# A minibinder against a 3CxxC-type domain-containing protein

The binder covered a mixed surface on its target, a 3CxxC-type domain-containing protein from leotiomyceta. A lysine-rich loop near the target's N terminus led into a short helix, and beside them lay strands bearing hydrophobic and basic side chains.

Target sequence: MGNNSAKPKRKMKTSFMYPALHDEVVKAVSHNVPSTWFCETNSDRDANNEWQTHIKGRFRGRKNACCKDGWTSKKVAILIRGYMDNGYNAEVFNQRCRTCNQLGILILDKKSYVERVAYRIQVWAGIEMERPPYASKPGKPHETEYCEGCKRGVCRGSG

Starting binder, 63 residues: QFRYSPSWDMQERIQNFLVWFLLKNGLKDYDDFSESDYRRFIRELARRLGTSPREAEDIFFNQ

Predicted starting complex, target first:
């Protein structure tokens, strides 16, 4: 008896959180911020700080999509939330293929994620920080129609 | 040390497992699985999902 089943279509998520990167964030802030915690709620109502910026990432096309080779982006939207006692989370937003409008499969750049999140945690903890080299400067216009963060108003360019 | 949260939906579980797998294998860049890394990732994903490797691959790509 086969266990294989075709699943009905389901809605793809437009954003993700990455608690699996928390240990990397802890390492990155540890010399200045000895304790931080990942808040698994994705509700804004308990956050005491928010910051919108961008990280890097790669998107793979879905099986049989016109975008099989995927694309890269230096403008992957991320919303970083701050909570009490150096708590945080970070919501990373998917993008769509310009040609077929299907959601890509996000493979975020772990280094840029950790750098942006760690920087923000330290700023909120009161650590004097030099602005990182990836702080946003205007580049070519971002195509908001294909960015899920822009659809939710999460596309401000500041680091 | 991979932490699974019961509140994660399937897509979030897969995304976090991918990131963990990259870290565990020293793949700190988004650029490359080798073909053998990919096959191993799919086999390990299949074990965690309780599926065949073929079904796990289909789930990963969402058809």
């Amino acid at each position: 008896m086969g266990n294989n089943s075709a699943k009905p279509k389901r809605k793809m998520k437009t954003s993700f959180m990455y608690p699996a990167l928390h240990d990397e964030v802890v390492k990155a802030v540890s010399h200045n911020v000895p304790s931080t915690w990942f808040c698994e709620t994705n509700s804004d109502r308990d956050a005491n700080n928010e910051w919108q910026t961008h990280i890097k990432g790669r998107f793979r096309g879905r099986k049989n999509a016109c975008c099989k080779d995927g694309w890269t982006s230096k403008k992957v939207a991320i919303l970083i939330r701050g909570y009490m006692d150096n708590g945080y989370n970070a919501e990373v937003f998917n993008q769509r293929c310009r040609t077929c409008n299907q959601l890509g499969i996000l493979i975020l750049d772990k280094k840029s994620y950790v750098e942006r999140v760690a920087y923000r945690i330290q700023v909120w903890a009161g650590i004097e920080m030099e602005r990182p080299p990836y702080a946003s400067k205007p580049g070519k216009p971002h195509e908001t129609e294909y960015c899920e963060g822009c659809k939710r108003g999460v596309c401000r360019g500041s680091g | 040390q991979f932490r699974y949260s019961p509140s994660w939906d399937m897509q979030e579980r897969i995304q976090n497992f991918l990131v963990w797998f990259l870290l565990k294998n020293g793949l700190k860049d988004y650029d490359d699985f080798s073909e053998s890394d990919y096959r191993r990732f799919i086999r390990e994903l299949a074990r965690r999902l309780g599926t065949s490797p073929r079904e796990a691959e289909d789930i990963f790509f969402n058809q």

All structures and changes in binding described here were computed, and none was measured at the bench. Each variant was compared with its parent, the best design up to that point, and edits always refer to the binder.

## Helix 1 and its flanking loops

D9Y/Y30E underperformed the parent by a wide margin in silico. Binder D9 had formed a salt bridge with target K13, and binder Y30 had rested against target I107. The variant could not be placed reliably on the target. Losing a charge pair or putting a carboxylate beside a hydrophobic side chain could each have been costly.

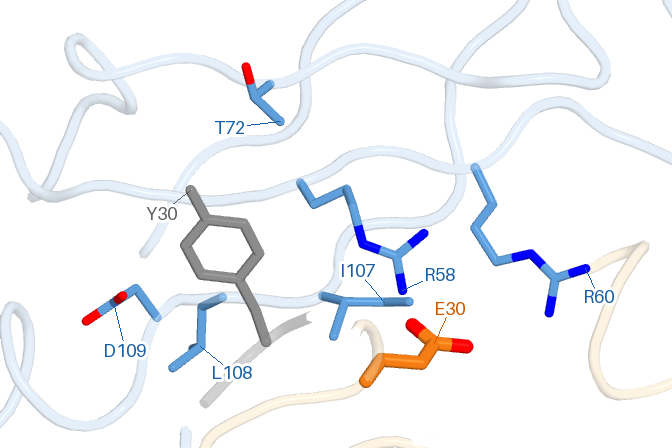
Y30E laid onto the parent's pose, with the old side chain in gray, the new one in orange and target residues, including R58, R60 and I107, in blue. Here and below, any dashes link polar atoms that lie close in one sampled model; the description keeps to bonds found in a majority of the models.

N16M/D31L also fell far below the parent. On helix 1, binder N16 had hydrogen-bonded to the backbone of target M17 and A20 while fitting against Y18, P19 and A20. Binder D31 had only grazed target R58. No dependable pose emerged. Methionine lacks the amide that made those bonds, making it the likelier cause, although the pair did not isolate it.

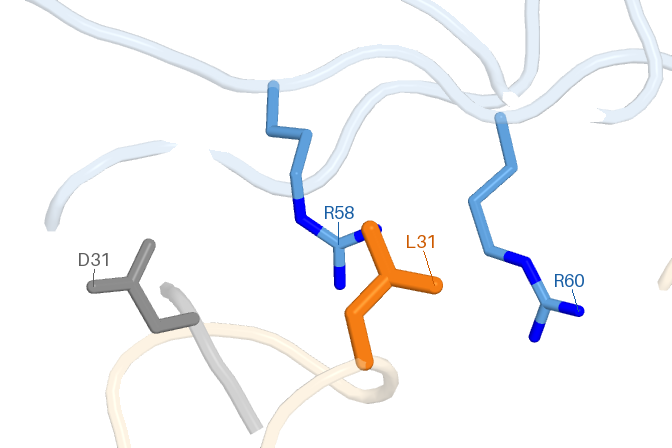
D31L laid onto the parent's pose, near target R58 and R60.

D9Y alone underperformed severely, leaving the binder's position uncertain. This edit was therefore enough for a large predicted loss without Y30E. A bulky, neutral tyrosine cannot replace aspartate in a salt bridge, which suggests that the pairing with target K13 mattered.

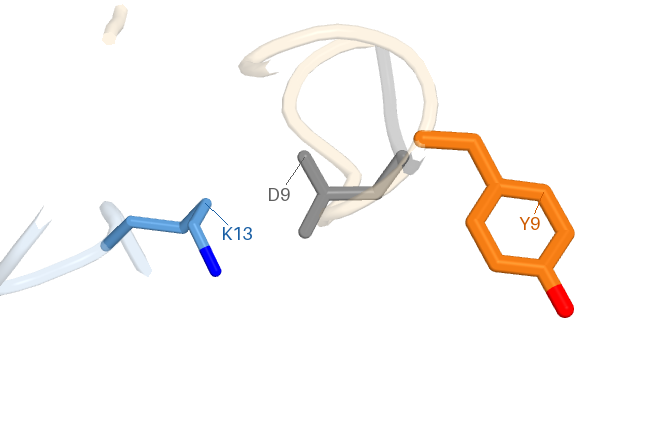
D9Y superimposed on the parent's pose, beside target K13.

With D29I, the design underperformed its parent. Binder D29 had sat near the like-charged target D109, and isoleucine exchanged that apparent repulsion for contact with target I107. However, binder Y30 moved from I107 to target T72, and binder E12 lost its packing with target F16. The local gain may have cost the neighboring tyrosine a better position.

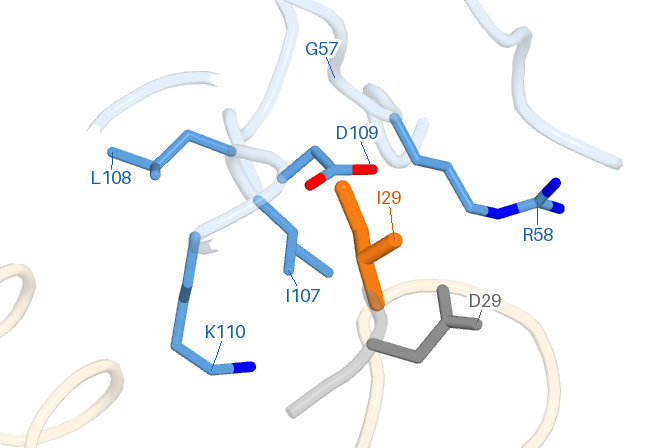
D29I among target residues including R58, I107 and D109.

A large computed loss followed D9S/N16L, and the model found no convincing arrangement of the complex. Serine removed the charge that had paired with target K13, while leucine removed the amide that had bonded to the backbone of target M17 and A20. Either could account for the result.

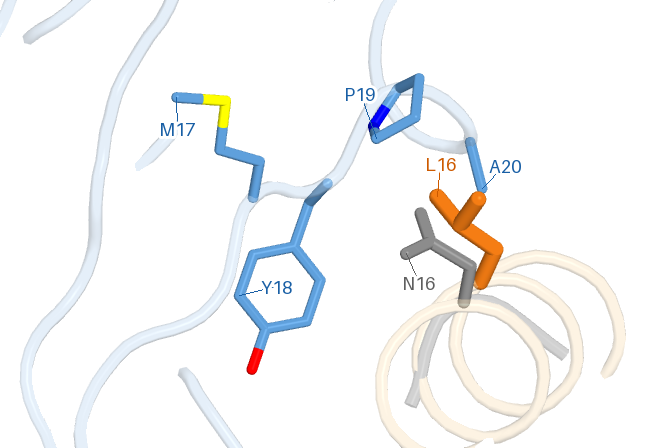
N16L laid onto the parent's pose, against target M17, Y18, P19 and A20.

W8K/S52T heavily underperformed in silico. Binder W8 had lain against target P19, whereas binder S52 had no lasting contact with the target. Aromatic rings pack well on proline, so replacing the ring with a flexible cation near a basic loop was plausibly responsible. With two edits and no trustworthy pose, that remained an inference.

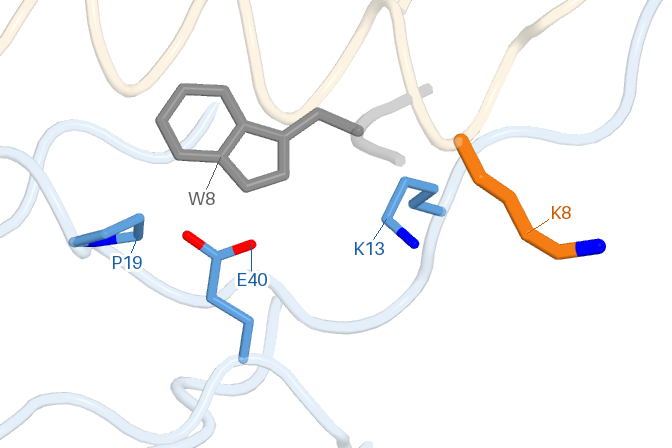
W8K overlaid on the parent's pose, with target K13, P19 and E40.

The single edit N16Y ranked far beneath the parent and gave no settled pose. Asparagine had fitted closely against the target's main chain from M17 to A20. A tyrosine ring probably needed more room, and its hydroxyl would lie too far out to reproduce the amide's hydrogen bonds.

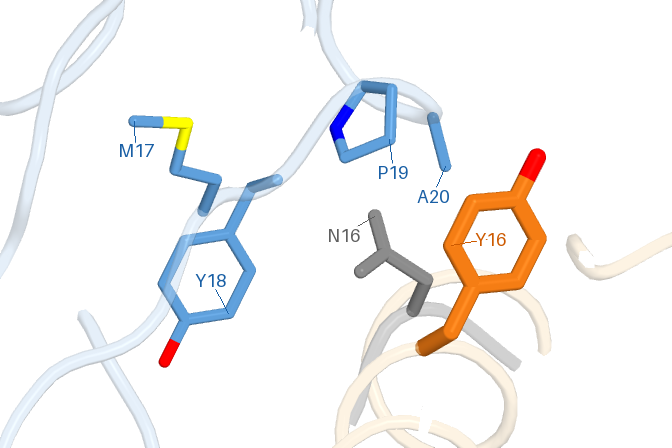
N16Y beside target M17, Y18, P19 and A20.

E12T outperformed the parent in silico and was carried forward. Binder E12 had made a salt bridge with target K13, packed against K13 and F16, and bonded to the backbone of M17. Threonine only brushed these residues, and binder F61 also lost contact with target R60. The contacts did not explain the gain. One possibility is that confining a long, charged side chain here cost more than its interactions returned.

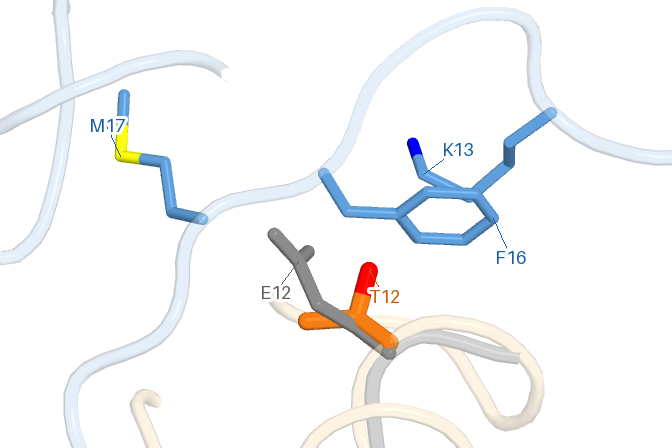
E12T with target K13, F16 and M17.

Q15F underperformed the new parent by a large margin. Binder Q15 had packed against target F16 and Y18 while hydrogen-bonding to Y18 and the backbone of target L106. Phenylalanine might seem suited to aromatic neighbors, but it can make neither bond. The variant had no reliable placement, consistent with a need for a slimmer, polar side chain.

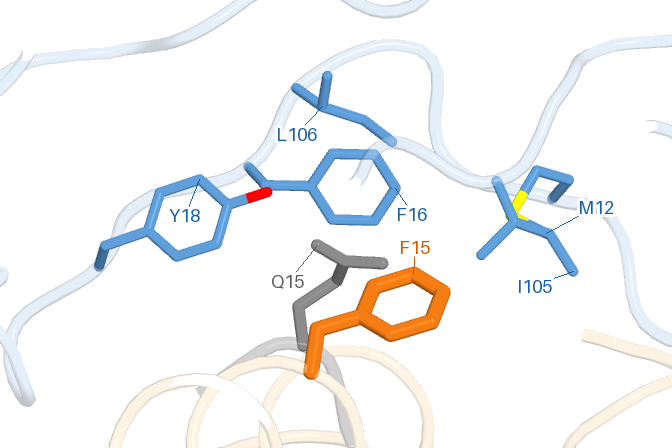
Q15F among target residues including F16, Y18 and L106.

For R3I/N16F, the prediction was again far worse, with the pose unresolved. Binder R3, paired with target E40 in the starting design, had no steady partner in this parent. Binder N16 still held the backbone of target M17 and A20, so the phenylalanine was the stronger suspect, in keeping with N16Y.

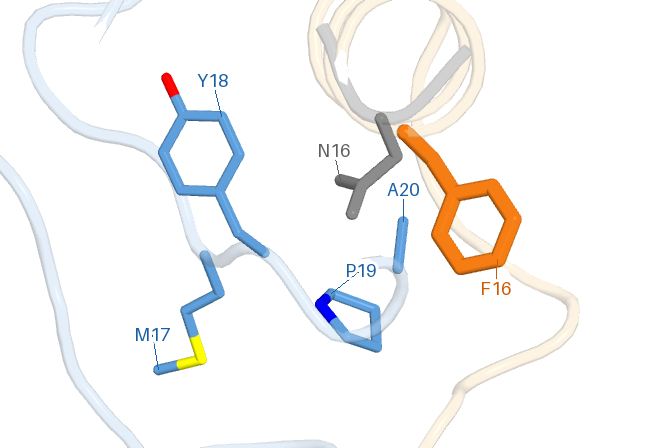
N16F laid onto the parent's pose, next to target M17 through A20.

## The target's strands and the interface rim

D29N underperformed in silico. Asparagine removed the like-charge pairing with target D109 and touched that residue only lightly. Meanwhile, binder Y30 left target I107 for K56, T72 and D109, and binder D31 lost the salt bridge it made with target R58 in this parent. Both replacements of D29 thus displaced Y30 from I107, suggesting that aspartate helped to shape the binder's loop.

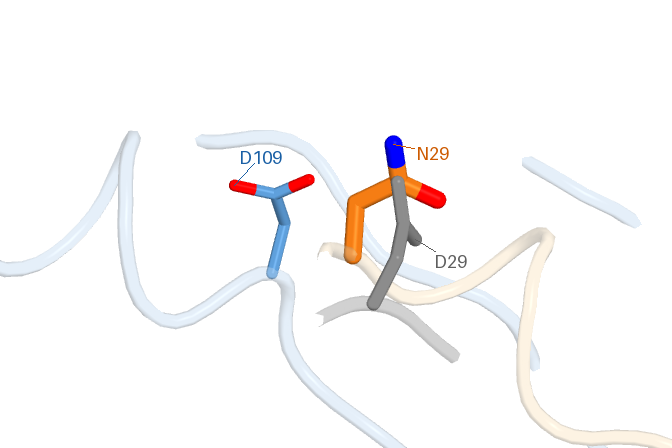
D29N beside target D109.

The parent also outperformed T12Q/F61Y. Binder Q12 packed against target K13, F16 and M17 and bonded to the M17 backbone. On helix 3, Y61 kept phenylalanine's contact with target I105, added hydrogen bonds with target R60 and R62, and lay against R62 and K63. Despite these and other new contacts, binder N16 lost its bond to target M17, and binder D31 its salt bridge with target R58. Those losses may have outweighed the additions.

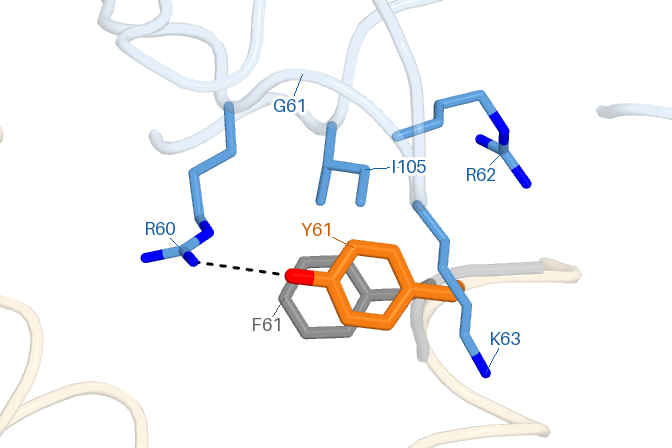
F61Y with target R60, R62, K63 and I105.

W8F performed about level with the parent and was not kept. Tryptophan had contacted target M17 and P19 in this parent, and phenylalanine contacted P19 and E40. Elsewhere, binder F2 gained contact with target A20, and binder Q11 lost it with target M12. The smaller ring seemed sufficient to cover the proline.

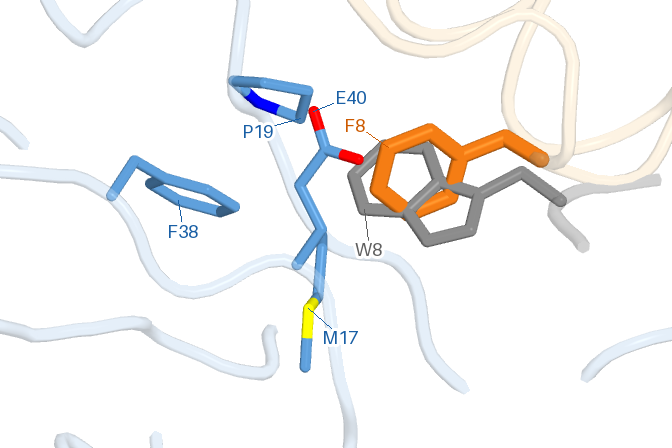
W8F near target M17, P19, F38 and E40.

M10R/R48L outperformed in silico and became the parent. Binder M10 had just reached target R10, so the new arginine put two positive charges close together. Position 48, on binder helix 2, made no stable target contact before or after. A main-chain hydrogen bond appeared between binder F61 and target K63, but contacts at the edited sites offered no explanation, and neither edit could be credited separately.

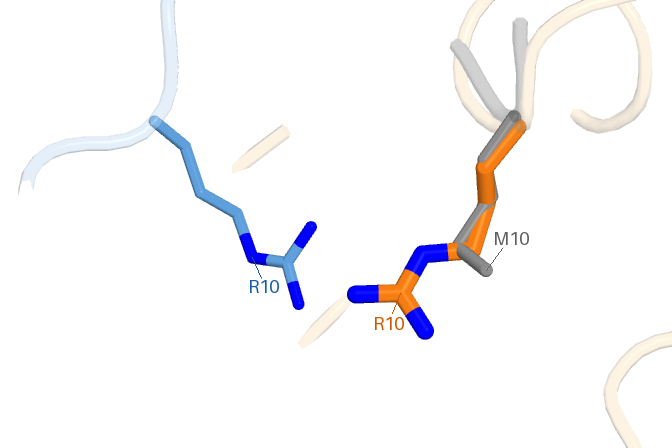
The binder's M10R edit beside target R10.

## Helix 3 and the contacts along helix 1

T12E/F61Y underperformed this parent. Glutamate recovered its salt bridge with target K13, its packing on F16 and its bond to the M17 backbone. Binder Y61 retained the main-chain bond with target K63 and added contact with target I105. More contacts again accompanied weaker predicted binding. This agreed with the earlier preference for T12, although F61Y was never tested alone and may have contributed.

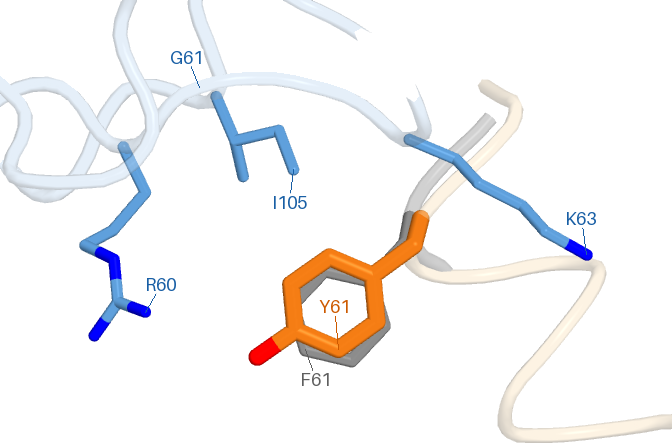
F61Y alongside target R60, G61, K63 and I105.

W8F/Y30L made little computed difference, and the parent was retained. Binder F8 kept the packing on target P19 and E40 and added M17. Tryptophan's hydrogen bond to E40 disappeared, while binder S5 formed one. Binder L30 gave up tyrosine's interactions with target R60 but stayed on target I107. Hydrophobic coverage may therefore have been the main job of both positions.

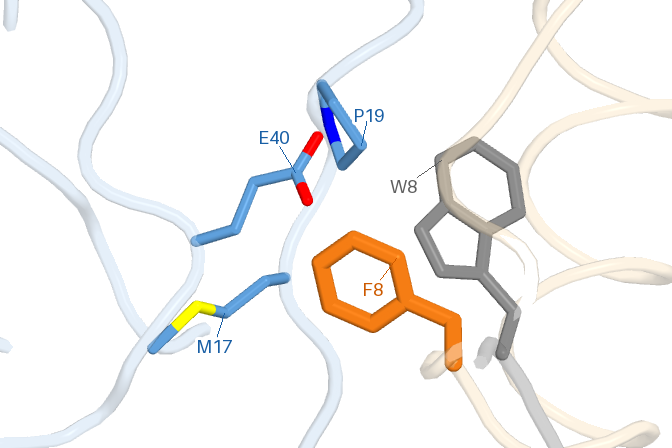
W8F against target M17, P19 and E40.

With L23W/F61E, the design underperformed in silico. Binder L23 had nestled among target L21, E24 and K110, whereas tryptophan only skimmed K110, and the backbone of binder L27 lost its bond to that lysine. Binder E61 lay against target K63 without the former main-chain bond, and binder Y30 shifted its packing from target R60 to G57 and R58. The tryptophan may have been too large, but either edit could have caused the loss.

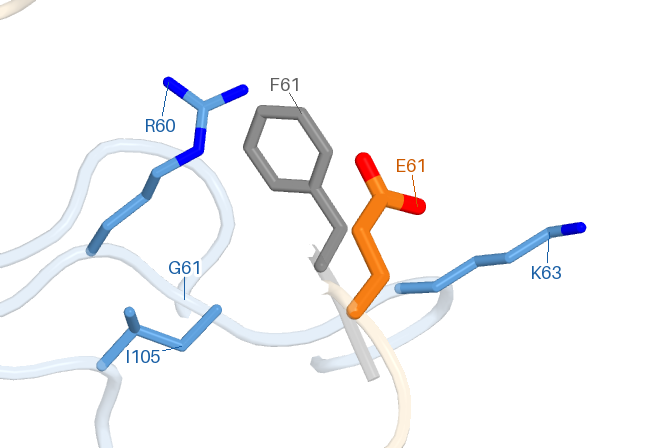
F61E near target R60, G61, K63 and I105.

T12Y/N16L underperformed drastically and could not be positioned with confidence. Tyrosine added bulk where threonine had lightly touched target K13, F16 and M17, and leucine removed the hydrogen bonds to the backbone of target M17 and A20. The effects were not separable, but the result matched every other variant that replaced binder N16.

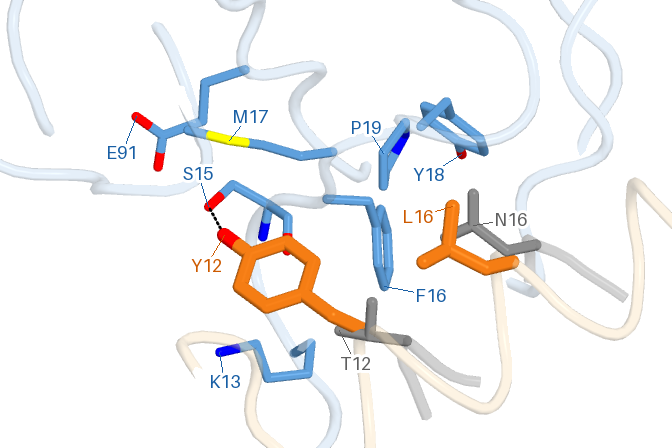
T12Y and N16L with target residues including K13, F16, M17, Y18 and P19.

## The interface as a whole

The best design carried M10R/E12T/R48L. It far outperformed the starting design in silico, and its interface was predicted with confidence.

Final sequence: QFRYSPSWDRQTRIQNFLVWFLLKNGLKDYDDFSESDYRRFIRELARLLGTSPREAEDIFFNQ

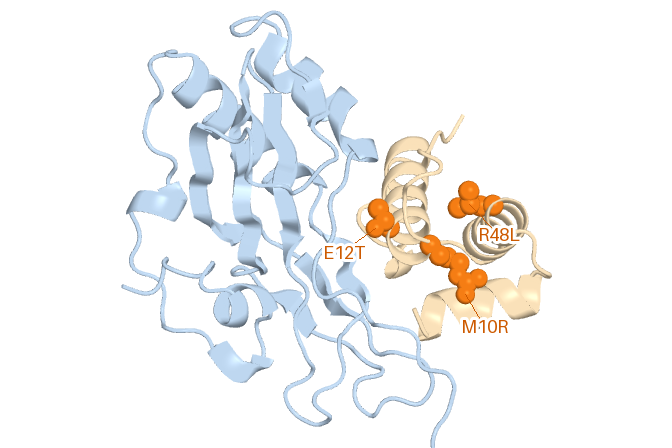
The final complex, with the target in pale blue, the binder in pale orange and the side chains changed by M10R/E12T/R48L as orange spheres.

The predictions favored a binder with precisely placed polar groups on and just before helix 1. These were an aspartate at position 9 for target K13, a glutamine at 15 for target Y18 and the L106 backbone, and an asparagine at 16 for the backbone of target M17 and A20. A single aromatic replacement at any of them caused a large predicted loss. Binder Q11 also bonded to the target's backbone but was never edited. At position 12, threonine was preferred to glutamate despite making fewer contacts.

Around this center, the favored designs had an aromatic ring at binder position 8 over target P19, leucine at 23 near target L21 and K110, and tyrosine or leucine at 30 against target I107. They retained binder D29 and F61, along with the acidic D31 facing target R58 and R60 and D58 facing target K63, although those salt bridges were not tested in isolation. The predictions argued against replacing the binder's amides at 15 and 16 with hydrophobic groups, or exchanging D29 merely to relieve an apparent repulsion. More tentatively, because the evidence came from paired edits, they disfavored lysine at 8, tryptophan at 23 and glutamate at 30 or 61.